# A minibinder against a Weissella PTS subunit IIA

The target was the PTS system beta-glucoside-specific transporter subunit IIA from Weissella.

Target sequence: MFGFGKKKKELVDDQRVYTVTNGNILPLSDVSDPVFSQGMMGTGYAIEPDEDAKIVSPVYAKVTMVQGHAIGLQRADGLQFLIHIGVDTVNLKGAPFHAEVAEDDIVEPGDELVKVDWGQIAESGLDKTVMVVMPNQQKLGATLKIDDAARTVKATQELGTAER

Starting minibinder: LEEQLDEVLRTVKDPVIRRLARHIKELLKRYKASGYKSVALRRFIDQSLFLLSFFLVVDAEQNAAEAAGGGGAAAANN

In silico complex, binder last:
């Protein structure tokens, strides 16, 4: 008796970085929250999402945290990413956010992470901007090499690399 | 809360975490000066505390991995 199990999804070791959603990409320095815009969180990028935008994985990773407005991801090489949806949206206590993944799931660029009720965020008057940063970037010596010049992008569009 | 932030500043060496902890202390000072009435400051404090919490977990995991893995030398990769 052999060969009837399915392969488990395996974590791919790849350093490419893709867009997390569709909308207007911009540098972190231009976002409204000074913690992000002043570089306190390290380097990254932001996207002002389109209406009904989907939030997808920007990297090959394992899901390390799912907490309403925020998703944590870890690459095979240990570099971690934080996807933070909206500004001050921790104050919504998860209400507009419906996770499509769980902790320990393996994802690849384009896999949907969370469904967002953008209307609820807009009704709260909060900024919808999605931010992507690397919490352990400095400790691992990682370098983000992307083109974040302000422009319209599609989800899962290759931006560059985060090299460790 | 201020005691917990002071403990972070005493024990954590990561400069990002330390800067975030100092930032939250400054926000708390301003919030107190507002008579605890500023909704905007309260929101910034709550978001910054979330970020601090998350980074502390990441730092602890990285420190544990370095201790277990024999602390691979900090190579200049860039």
């Amino acid at each position: 008796m052999f060969g009837f199990g399915k392969k488990k999804k395996e974590l791919v070791d790849d350093q490419r970085v893709y867009t997390v959603t569709n909308g207007n990409i911009l540098p972190l320095s231009d976002v409204s929250d000074p913690v992000f815009s002043q570089g306190m969180m390290g380097t990254g990028y932001a996207i002002e999402p389109d209406e009904d935008a989907k939030i997808v994985s920007p990297v090959y990773a394992k899901v390390t945290m799912v907490q309403g407005h925020a998703i944590g991801l870890q690459r095979a090489d240990g570099l971690q990413f934080l996807i933070h949806i909206g500004v001050d949206t921790v104050n919504l206590k998860g209400a507009p956010f419906h996770a499509e993944v769980a902790e320990d799931d393996i994802v690849e660029p384009g896999d949907e992470l969370v469904k967002v009720d953008w209307g609820q965020i807009a009704e709260s008057g909060l900024d919808k901007t999605v931010m992507v940063v690397m919490p352990n970037q400095q400790k691992l010596g990682a370098t983000l090499k992307i083109d974040d010049a302000a422009r319209t992008v599609k989800a899962t569009q290759e931006l560059g690399t985060a090299e460790r | 809360l201020e005691e917990q932030l002071d403990e972070v500043l005493r024990t954590v060496k990561d400069p990002v975490i330390r800067r975030l902890a100092r930032h939250i202390k400054e926000l708390l000072k301003r919030y107190k000066a507002s008579g605890y009435k500023s909704v905007a400051l309260r929101r910034f404090i709550d978001q910054s505390l979330f970020l601090l919490s998350f980074f502390l977990v990441v730092d602890a995991e990285q420190n544990a991995a370095e201790a277990a893995g024999g602390g691979g030398a900090a190579a200049a990769n860039n």

All structures were predicted, and every verdict on binding was computed from them rather than measured.

## Helix 3 beside the target's D33 and D88

Given the swap Q47S, the first mutant was expected to roughly equal its parent, the starting design, in binding the target. In the binder's helix 3, Q47 had hydrogen-bonded to the target's D33 and the backbone of D88, while resting against H84 and D88. Serine retained only D88 as a partner, still with a hydrogen bond. Elsewhere, binder L51 reached target V35 and binder Q62 hydrogen-bonded to target N136, which may have offset the loss. Q47 was kept.

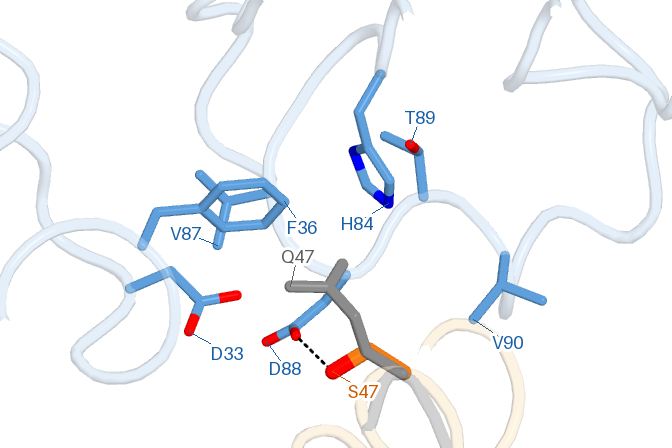
Q47S near target D33, H84 and D88, with the old side chain in gray, the new one in orange and target residues in blue. Dashes in these pictures mark polar contacts in a single prediction; some don't hold up in repeat predictions, and the text doesn't count them.

Versus the parent, Q47Y was predicted to bind worse. The mutant could not be placed reliably on the target, so what became of the glutamine's hydrogen bonds was unknown. Since serine had been tolerated, a plausible inference was that this polar site had too little room for an aromatic ring. The swap was dropped.

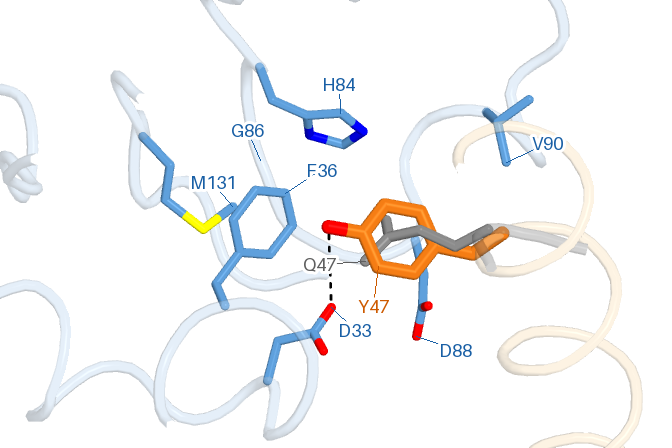
Q47Y among target D33, F36, H84 and D88.

## The binder's C-terminal tail

For the N78S mutant, binding was expected to be about on par with the parent's. Binder residue 78 lay in a loop at the end of the chain, where neither asparagine nor serine made lasting contact with the target. The parent stayed as it was.

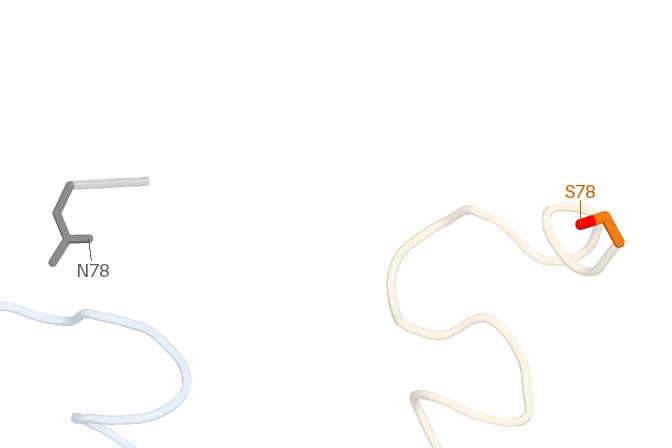
N78S, with the old binder laid onto the new pose and no target residue near enough to draw.

Predicted binding strength for the N78K mutant seemed about level with the parent's. Lysine added length and positive charge but, like asparagine, found no steady partner on the target. Charge at this end of the binder apparently counted for little, and N78 remained.

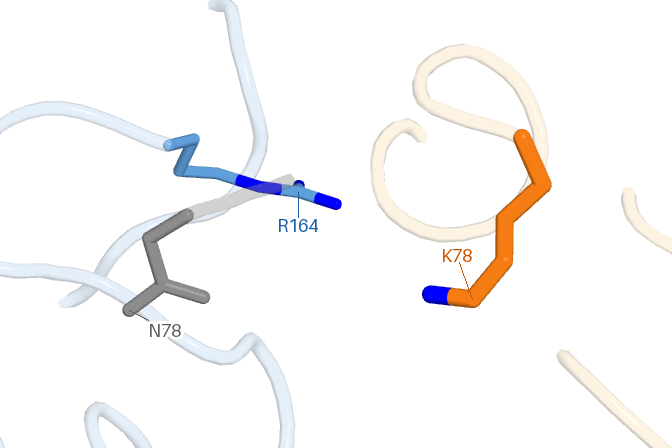
N78K and target R164, with the old binder laid onto the new pose.

## The middle and far end of helix 3

F50Y seemed to diminish the modelled affinity. Binder F50 had nestled among the target's M65, Q67, H69, A70, H84 and V90, whereas the mutant gave no trustworthy bound arrangement. Tyrosine adds only a hydroxyl, but burying that group requires space and a hydrogen-bond partner, and this site may have lacked one or both. F50 was retained.

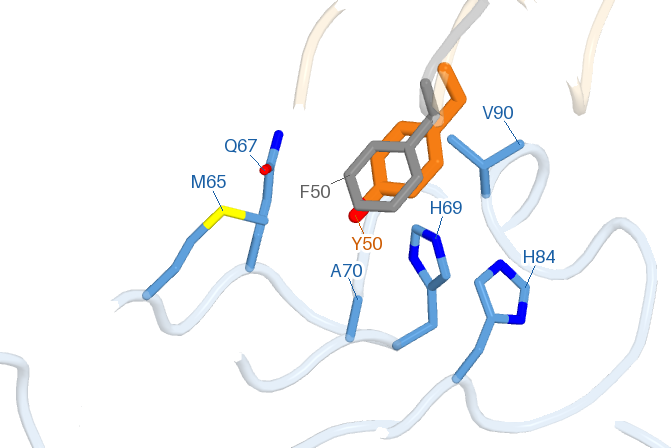
F50Y with target M65, Q67, H69, A70, H84 and V90.

Computed affinity following Q62M turned out essentially unchanged. Farther along helix 3, the glutamine had leaned on target K139, and methionine extended the contact to L140. The added nonpolar contact brought no evident benefit, so the swap was not carried forward.

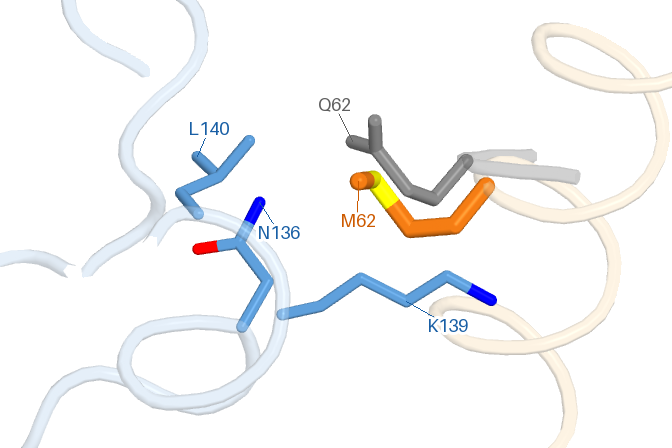
Q62M beside target N136, K139 and L140.

Given F50L, the mutant was expected to fall short of the parent in binding the target. No dependable pose emerged to compare with the broad contacts of binder F50. Leucine is hydrophobic too, but smaller and branched, which suggested that the surface around target H69 and H84 needed the size and flatness of a phenyl ring. The parent again kept F50.

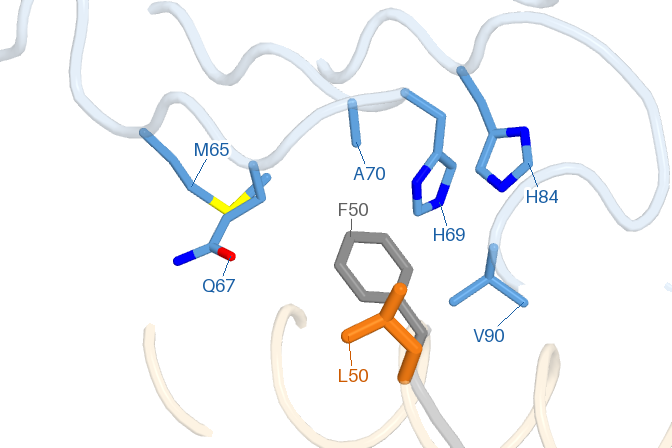
F50L at the target surface formed by M65, Q67, H69, A70, H84 and V90.

## The early turns of helix 3

Versus the parent, F44K was predicted to bind far better. Binder F44 had laid a nonpolar ring against target D88, offering nothing to balance its charge. Lysine preserved the contact and formed salt bridges with the target's D33 and D88, while neighboring binder R43 gained contact with target L126. Matching an acidic patch with a flexible, positive side chain was the likely source of the gain. This mutant became the parent.

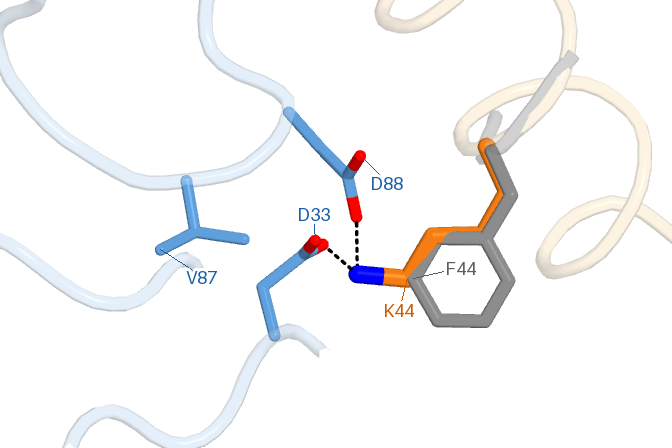
F44K with target D33, V87 and D88.

For the Q47D mutant, binding was expected to be weaker than that of the new parent. Aspartate hydrogen-bonded to target H84 and touched D88 and V90, and binder R19 gained a hydrogen bond to the backbone of target G39. However, the glutamine's bonds to target D33 and the D88 backbone were gone, and a negative charge now sat close to both carboxylates. Repulsion probably outweighed the new contacts, since neutral serine had given up the D33 bond without evident cost. Q47 stayed.

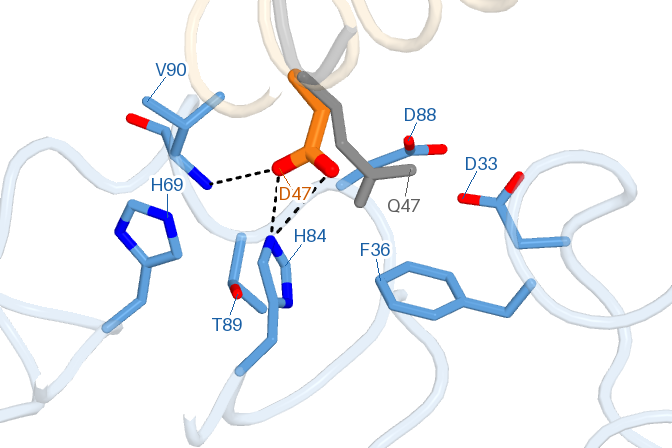
Q47D among target D33, H84, D88 and V90.

Modelled binding strength for the D46T mutant seemed much the same as the parent's. Binder D46 had only grazed the target's V90 and N91, and threonine settled more fully against them. Neither the closer fit nor the removal of a charge appeared to matter much here, and the swap was set aside.

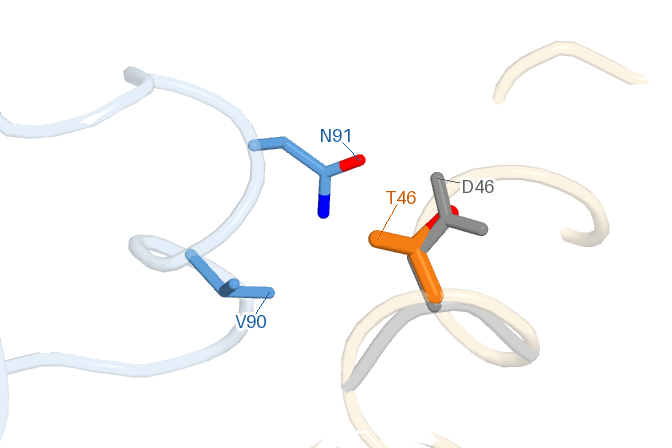
D46T next to target V90 and N91.

## The nonpolar faces of helices 2 and 3

F55A seemed to enhance the predicted affinity. In helix 3, F55 had contacted the target's M41 and P135, whereas alanine touched only M41. Other contacts shifted as well: binder V16 met target M40, binder R19 hydrogen-bonded to target Q38, and target V35 gained binder L51 as a neighbor while losing binder H23. Removing the bulky ring may have let both helices settle more favorably, repaying the local loss. The mutant, now carrying F44K/F55A, became the parent.

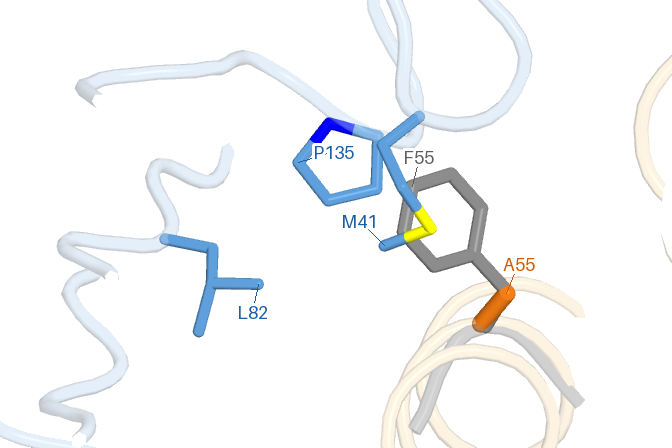
F55A with target M41, L82 and P135.

Computed affinity following F50Y, made this time on the F44K/F55A parent, turned out lower. Here the contacts could be compared. Tyrosine still lay against target Q67, H69, A70 and V90 but lost M65 and H84, and binder R43 parted from target D88 and L126. This supported the idea that the hydroxyl kept the ring from seating fully. The swap was again rejected.

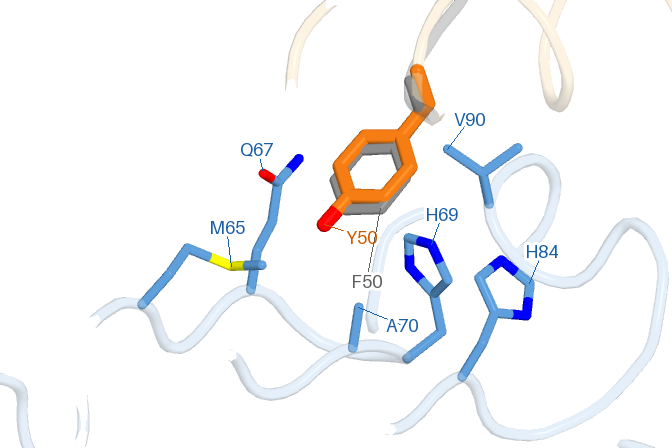
F50Y in the F44K/F55A background, with target M65, Q67, H69, A70, H84 and V90.

Given H23W, the mutant was expected to bind the target about as well as the parent. In helix 2, H23 had rested on target M40, and the larger tryptophan covered P34 too. Meanwhile, binder R43 lost touch with target L126. The position appeared to have room for a large ring without rewarding it, and H23 was kept.

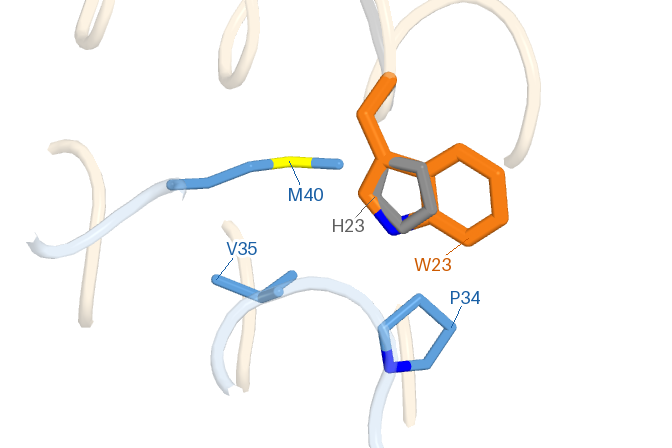
H23W alongside target P34, V35 and M40.

Versus the parent, L51F was predicted to bind far worse. In helix 3, L51 had fitted against the hydrophobic cluster of target V35, F36 and M41. Phenylalanine kept those neighbors and added H84, while binder A55 lost its contact with target M41. The contacts alone did not explain so large a drop, though the bigger, stiffer side chain may have wedged the helix out of position. L51 was retained.

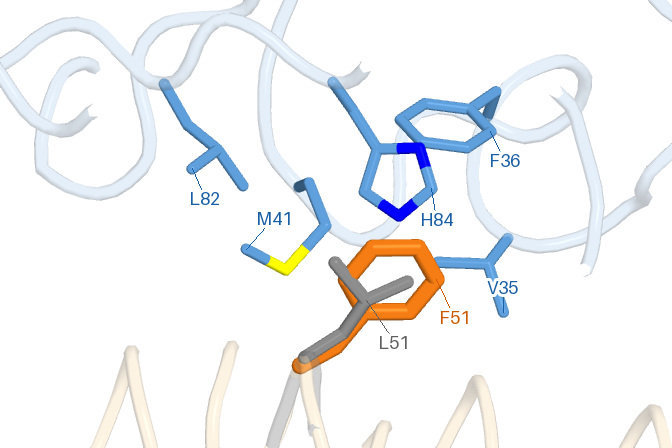
L51F among target V35, F36, M41 and H84.

## Helix 2 at the target's G39 and M40 loop

For the V16N mutant, binding was expected to be stronger than the parent's. Binder V16 had simply touched target M40. Asparagine maintained that contact and added a hydrogen bond to the backbone of target G39, which valine's side chain could not supply. Elsewhere, binder H23 regained target V35 and binder Q62 hydrogen-bonded to target N136, although binder R43 lost target L126. Giving the loop's backbone a polar partner probably helped, and the swap was carried forward.

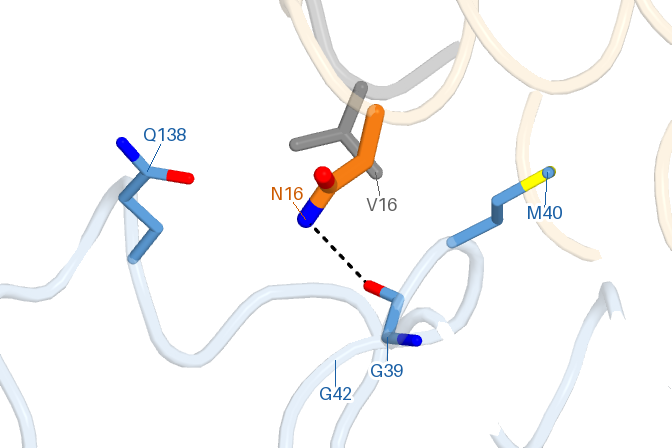
V16N near target G39, M40, G42 and Q138.

## The interface as a whole

The best design of the series carried V16N/F44K/F55A and was predicted, with a confidently modelled interface, to bind far better than the starting design.

Final minibinder: LEEQLDEVLRTVKDPNIRRLARHIKELLKRYKASGYKSVALRRKIDQSLFLLSFALVVDAEQNAAEAAGGGGAAAANN

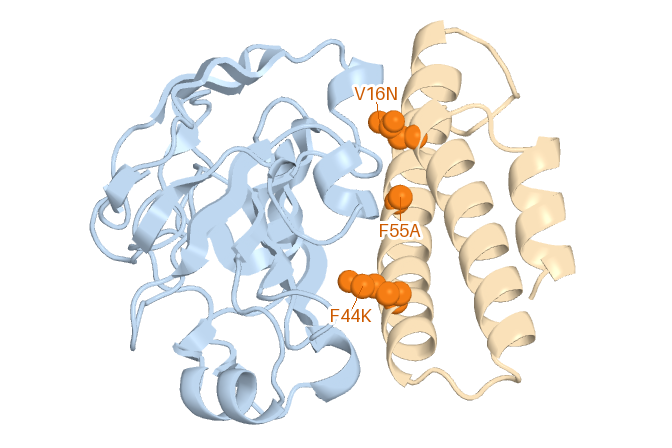
The whole final complex, with the target in pale blue, the binder in pale orange and the side chains that differ from the start as orange spheres.

The predictions favored a closely fitted nonpolar core on binder helix 3. Position 50 did best with phenylalanine, spanning target M65, H69, H84 and their neighbors. Leucine was preferred at 51, against target V35, F36 and M41, and a small alanine at 55. Binder F54 extended this core to target L82 and P135, and binder D59 formed a salt bridge with target K139, although neither position was varied.

Around the core, the predictions favored complementary polar groups on the binder: a positive lysine at 44 for target D33 and D88, a neutral glutamine or serine at 47, and an asparagine at 16 for the backbone of target G39. Binder positions 23, 46, 62 and 78 were largely indifferent to the swaps tried. The choices to avoid, by the same predictions, were aspartate or tyrosine at 47, tyrosine or leucine at 50, and a bulky phenylalanine at 44, 51 or 55.